# Nanobody mutations at an interface with exodeoxyribonuclease III

Target, exodeoxyribonuclease III: MKFVSFNINGLRARPHQLAAIVEKHQPDVIGLQETKVHDDMFPLEEVARLGYNVFYHGQKGHYGVALLTKETPIAVRRGFPDDGEEAQRRIIMAEIPVALRQRHSD

Starting nanobody (numbered sequentially, without an antibody scheme): QVQLVESGGGLVQAGDSLRLSCAASGRTSGINPMGWFRQAPGKERERVASILWYTGITDYADSVKGRFTISRDNAKRTLYLQMNTLKPEDTAVYYCAALDYTGRFYWGQGTQVTVSS

Computed backbone of the complex, before any changes:
């Protein structure tokens, strides 16, 4: 699997950089930091058209994370369990099943 | 939140076709992946087919490839499963599922498909 971590520093200002990463590297998972967009304004359709499952946890102007996965996760978690509404949006986690095509059981 | 209602299940004979529908309502704007799962008696629930709503990219379990087709009607916010060449081993309760941007799964109530030999 190929993983990319990318501090995009303003998702809506830099969609071309995300698209270029996808075109050049075809990652299985992309982690975005500093999306700086509230969930209500996240450009879901535009990002999803890159061919990924898209999960996000963002706020206006600061912080914000997103996770793009080719495989559909079996679980996704956003933030920490004790986070309140004012907590900084800095973490997202996904559990993804791994299919090993060349797995050999004896 | 999101409500999913399946329909179209029933009793059919081996070799027959059947079409399942799943109507989605509520806050559907944050939903991208949707799919069909099934659970036979004494077995674990398994993924049958999935679709990414915005691109139409599909994925199928090996056991149904070439026989089942997942599709969507964007205007009706409805997911379909066309099941052709049905076999007795396809007998199960079929569930519609959706996954939103927060990672929350939504499930329908299920619709029974029974395939007699």

All structures and changes in binding described here came from computation, not from measurement.

## The CDR loops and the target surface

The first step applied T55->V, D100->R and G103->Y to the starting nanobody, which served as the initial template (the best design so far). In CDR2, T55 had rested against target R49. In CDR3, D100 had grazed target F55, and G103 had grazed target F55 and V76. Following these mutations, the target was predicted to be bound far worse than by the template. No reliable pose emerged, so contacts could not explain the loss.

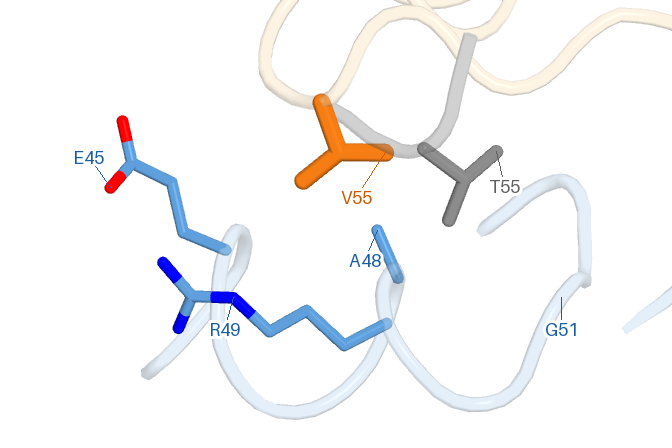
Binder T55->V near target E45, A48 and R49, with the old side chain gray, the new one orange and target residues blue. Dashes in these pictures mark polar contacts in a single prediction; the text goes by what most predictions agree on, which may be fewer bonds.

The next step combined G30->E, Y101->D and F105->I. Binder G30 had brushed target L44, and binder F105 had lain against target I74. Binder Y101 had packed against target D39 and Y56, sharing a backbone-to-backbone hydrogen bond with the latter. Introducing these mutations greatly decreased the predicted affinity, and the complex could not be modelled with confidence. An aspartate near target D39 may have been repelled, but no mutation was tested alone.

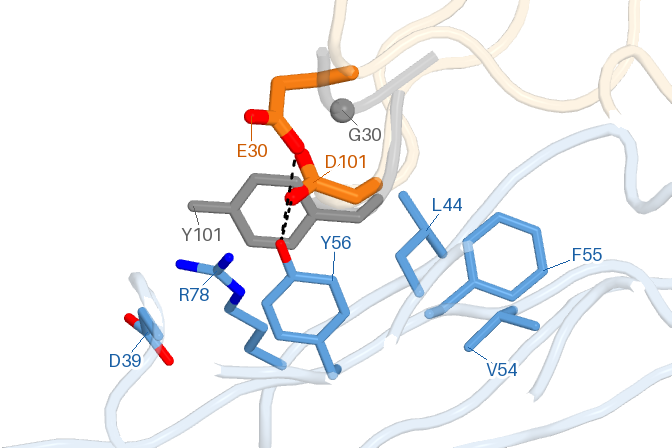
Binder Y101->D and G30->E, with target D39, L44 and Y56.

P33->S replaced a CDR1 proline that had only skimmed target N53 and T72. The binder with this mutation was predicted to outbind the template and became the new template. S33 formed a hydrogen bond to target N53, which a proline side chain cannot do. Its neighbor N32 moved its hydrogen bond from the backbone of target Y52 to that of target V54, and settled against target N53 and V54. The hydroxyl and a freer backbone probably helped CDR1 fit along this strand.

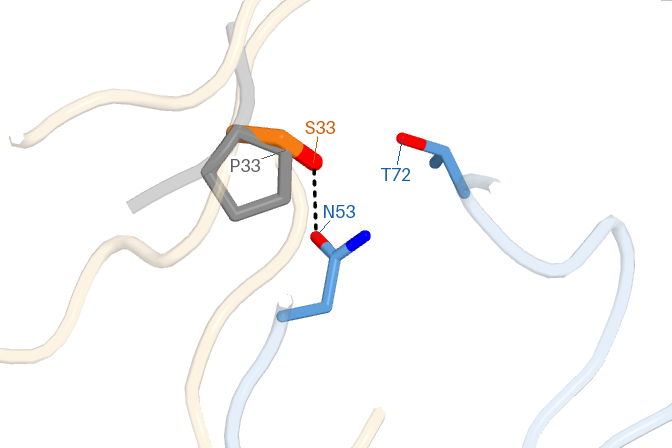
Binder P33->S beside target N53 and T72.

G30->R, L52->Q and T55->P came together. Binder G30 had lightly touched target L44, binder L52 had covered target G51, Y52 and N53, and binder T55 had met target R49. Next to the template, this variant was predicted to bind far worse. It had no dependable pose to inspect. Glutamine may have been too polar for the leucine's site, or proline may have distorted CDR2.

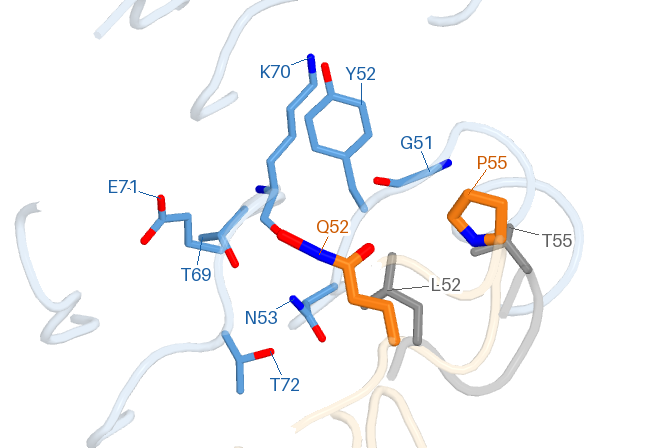
Binder L52->Q and T55->P, with target G51, Y52, N53 and T72.

## CDR3 near target F55 and I74

G103->M added a long side chain where the binder's glycine had made slight contact with target F55 and V76. The mutation made predicted binding weaker. M103 reached target F55, I92 and M93, but the pose shifted. Binder S50 lost its hydrogen bond to target T72, binder L52 left target N53, and binder T102 left target R78. Making room for methionine apparently cost more than its hydrophobic contacts returned.

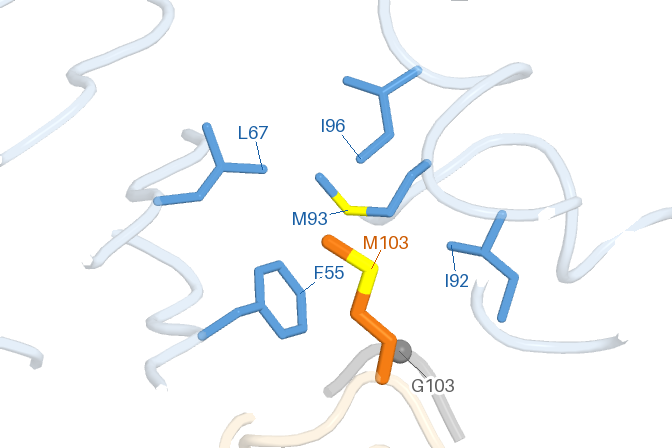
Binder G103->M near target F55, I92 and M93, with the old binder laid onto the new pose.

F105->A removed the binder ring that had leaned on target I74. Against the template, computed binding was far weaker. A105 made no lasting contact with the target, and the hydrogen bond from binder S50 to target T72 disappeared. A bulky hydrophobic residue here may have served both to touch the target and to hold CDR3 in shape.

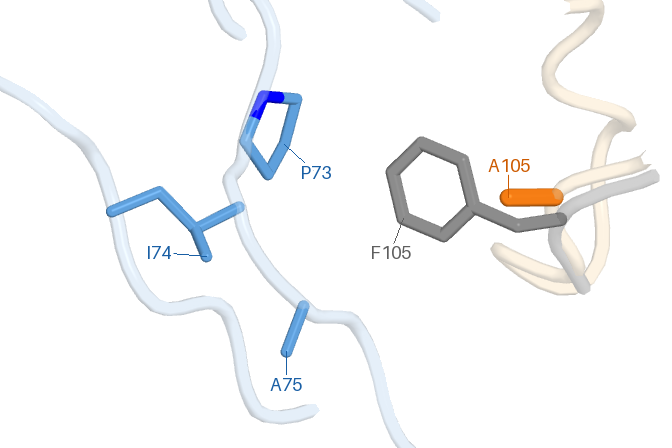
Binder F105->A beside target P73, I74 and A75.

## The target helix and the strand beside it

Y54->W was paired with D100->V. Binder Y54 had lain across L44, E45 and A48 of the target helix, with its backbone hydrogen-bonded to target R49, while binder D100 had grazed target F55. Following these mutations, the target was expected to be bound worse than by the template. W54 kept the helix contacts except target L44, V100 still hardly reached target F55, and binder S50 lost its bond to target T72. Which mutation caused the decline was unclear.

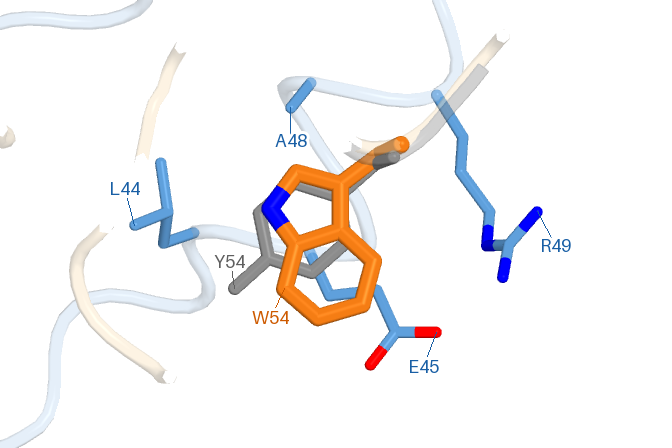
Binder Y54->W against target L44, E45, A48 and R49.

Y54->K and Y101->F changed two binder tyrosines, the first seated on the target helix and the second on target Y56. Introducing them sharply decreased the modelled affinity. K54 formed a salt bridge with target E45 and still touched target A48, but gave up target L44 and the bond to target R49. F101 contacted target L44, V54 and Y56. An exposed salt bridge may have been a poor trade for aromatic packing, although the missing hydroxyl at binder position 101 could also have mattered.

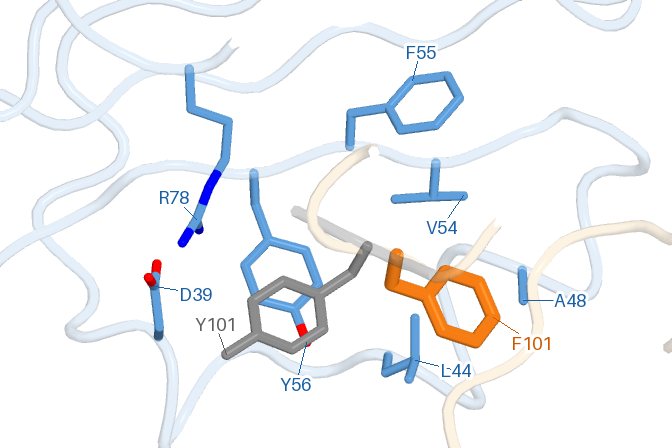
Binder Y101->F among target D39, L44, V54 and Y56.

Y101->M altered only the tyrosine that had rested on target Y56. The binder with this mutation was predicted to underperform the template. M101 touched the same target residue, so the contacts alone did not explain the result. A flexible chain plausibly covered the target's ring less well than a rigid, flat tyrosine.

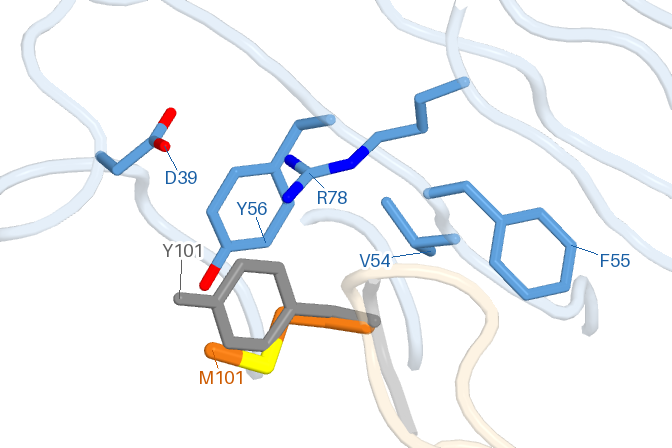
Binder Y101->M near target D39, V54 and Y56.

Another step joined N32->Y, T55->Y and G103->D. Binder N32 had packed against target N53 and V54 and hydrogen-bonded to the latter's backbone. Binder T55 had met target R49, and binder G103 had skimmed target F55 and V76. Next to the template, the variant bound far worse in the prediction, with no trustworthy pose. All three residues grew, so crowding was a possible cause.

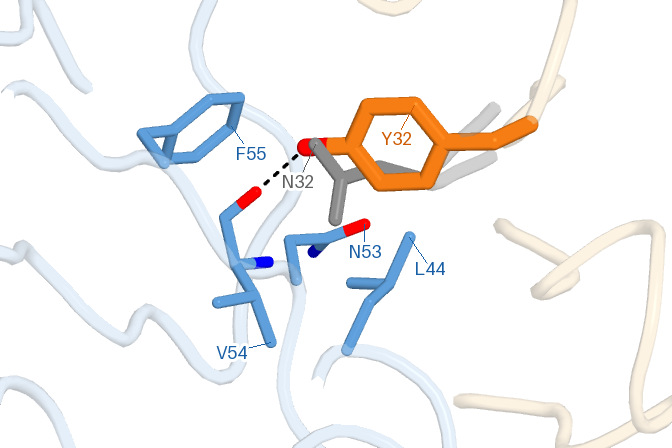
Binder N32->Y with target L44, N53, V54 and F55.

I31->T and N32->D changed adjacent CDR1 residues. I31 had no consistent target contact, whereas N32 had held target N53 and V54. The pair made computed binding weaker. T31 stayed out of contact, and D32 kept the bond to the target V54 backbone while packing against target N53 and F55. Binder Y101 gained target L44 and V54, and the backbone of binder T102 bonded to target R78, but binder Y54 lost target L44 and its bond to target R49. The looser hold on the helix may have outweighed the gains.

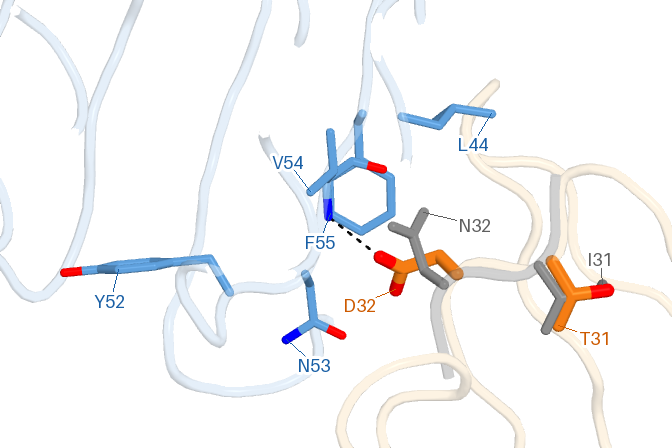
Binder N32->D and I31->T near target N53, V54 and F55.

## CDR1 and CDR2 around target L44 to N53

Y54->W and D100->V returned, now with T55->A. Binder Y54 had covered the target helix, T55 had pressed on its R49, and D100 had grazed target F55. Against the template, predicted binding was stronger, and all three mutations were carried forward. W54 packed against target E45, A48 and R49 without the backbone hydrogen bond. A55 still met target R49, and V100 remained at the edge of target F55.

Binder S50 lost its bond to target T72 and binder L52 left target N53, but binder D59 also moved away from the like-charged target E71. Since the other two mutations had lowered predicted binding on this same template, T55->A made the difference. The smaller residue perhaps let the tryptophan settle against the helix.

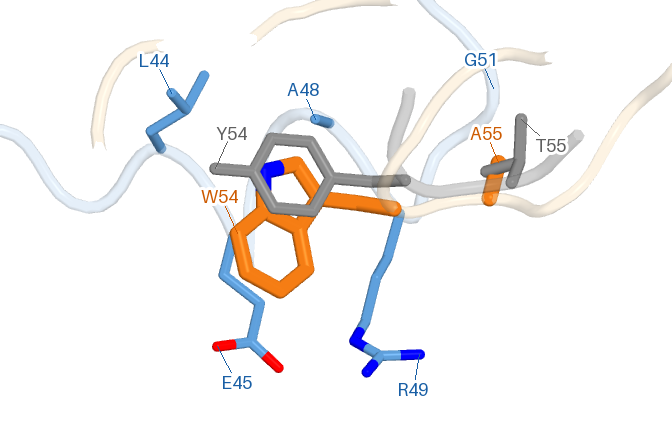
Binder Y54->W and T55->A against target E45, A48 and R49.

N32->V was then combined with the reversion W54->Y. Binder N32 had contacted target N53 and V54, bonding to the strand's backbone, and binder W54 had lain on target E45, A48 and R49. Following these mutations, the target was predicted to be bound better, and the variant became the template. V32 traded the hydrogen bond for packing against target L44 and V54, a nonpolar patch that probably suited valine. Y54 regained target L44 and its backbone bond to target R49. This step alone could not divide the credit.

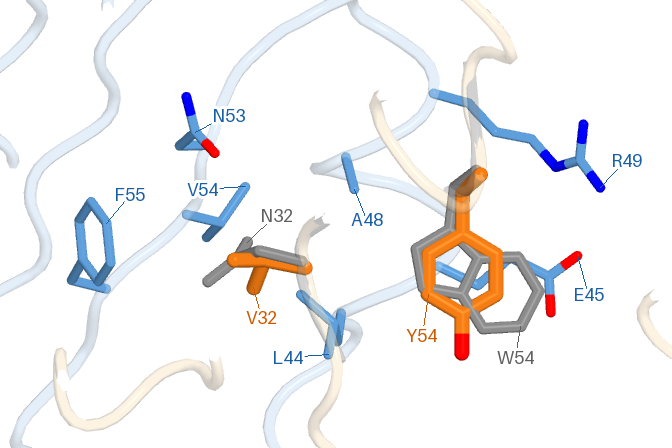
Binder W54->Y and N32->V, with target L44, E45, A48, R49 and V54.

R27->N, S33->A and Y54->R followed. Binder R27 had no stable target contact, S33 had bonded to target N53, and Y54 had spanned the helix. Introducing these mutations greatly decreased the expected affinity. N27 stayed clear of the target, and A33 could not form the serine's hydrogen bond. R54 packed against target L44, E45 and A48 and made a salt bridge with E45, but binder V32 slipped off target L44 and binder A55 off target R49. As with lysine, a charge pair may not have made up for the ring, though losing the serine could have contributed as much.

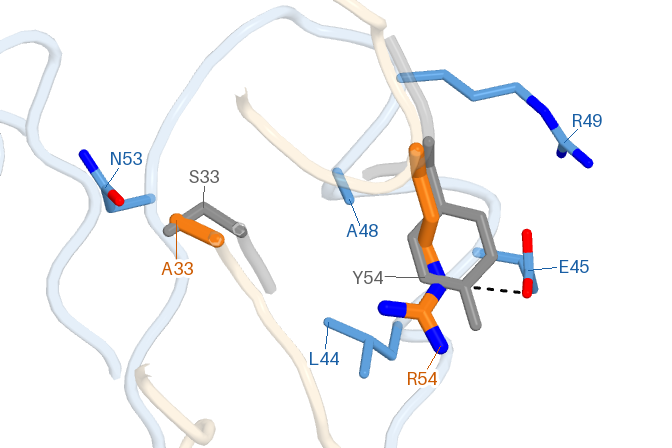
Binder Y54->R and S33->A, with target L44, E45, A48 and N53.

I57->F, V100->I and F105->L exchanged hydrophobic residues at the rim. Binder I57 had only brushed target G51, as V100 had target F55, and F105 by now just skimmed target T72 and P73. The binder with these mutations roughly matched the template in predicted binding and was not kept. F57 packed against target G51, I100 remained marginal, and L105 had no persistent contact. Binder V32 moved from target L44 and V54 to target N53, and binder S33 lost its hydrogen bond. Gains and losses may have cancelled, and leucine perhaps kept bulk at position 105 that alanine had lacked.

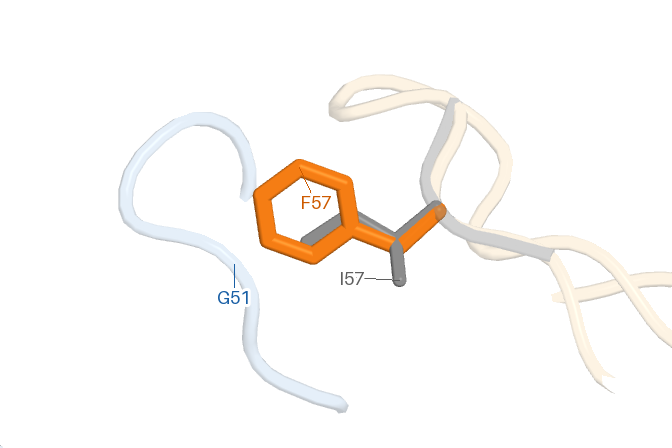
Binder I57->F beside target G51.

Y54->W was also tried alone, replacing the binder tyrosine on target L44, E45 and A48. Next to the template, this variant was predicted to bind about equally well, so the template stayed. W54 lost target L44 but kept the other contacts, including the backbone bond to target R49. Either ring seemed acceptable in this setting, which suggested that N32->V had supplied most of the gain when paired with W54->Y.

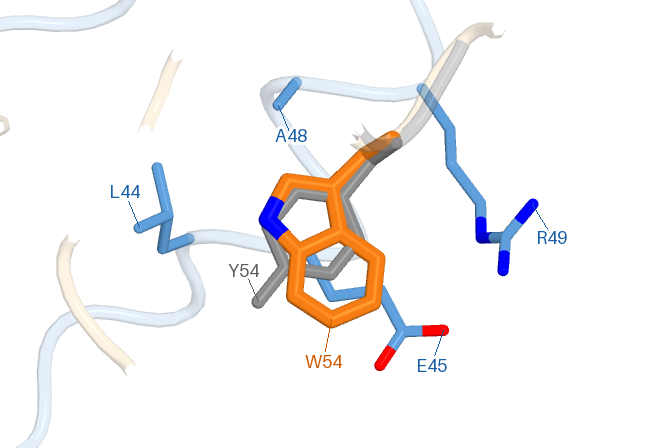
Binder Y54->W with target L44, E45, A48 and R49.

## The whole interface

The best design carried N32->V, P33->S, T55->A and D100->V. It was predicted to bind far better than the starting nanobody, and its interface was modelled with confidence.

Final nanobody: QVQLVESGGGLVQAGDSLRLSCAASGRTSGIVSMGWFRQAPGKERERVASILWYAGITDYADSVKGRFTISRDNAKRTLYLQMNTLKPEDTAVYYCAALVYTGRFYWGQGTQVTVSS

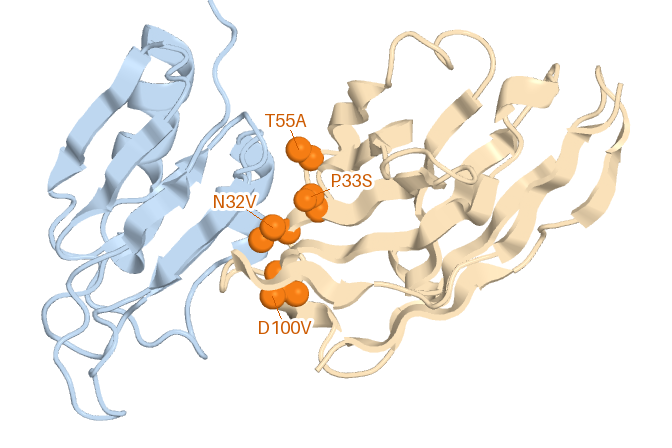
The final complex, with the target pale blue, the binder pale orange and side chains that differ from the start as orange spheres.

In CDR1, the predictions favored a compact hydrophobic residue at position 32 against target L44 and V54, and a small hydrogen-bonding residue at 33 for target N53. In CDR2, they favored an aromatic ring at 54 on the target helix, with a small alanine at 55 beside target R49, while binder L52 covered target G51 and Y52. In CDR3, they favored tyrosine at 101 against target D39 and Y56. Binder L99 and T102 also carried the interface, on target F55 and R78 respectively, but were never varied.

The predictions argued against methionine at binder positions 101 and 103, and against trimming 105 to alanine. With less certainty, since these mutations came in combinations, they disfavored a positive charge at 54, aspartate at 32 or 101, and other replacements for G103. New contacts, even salt bridges, often came with weaker predicted binding when existing packing was lost.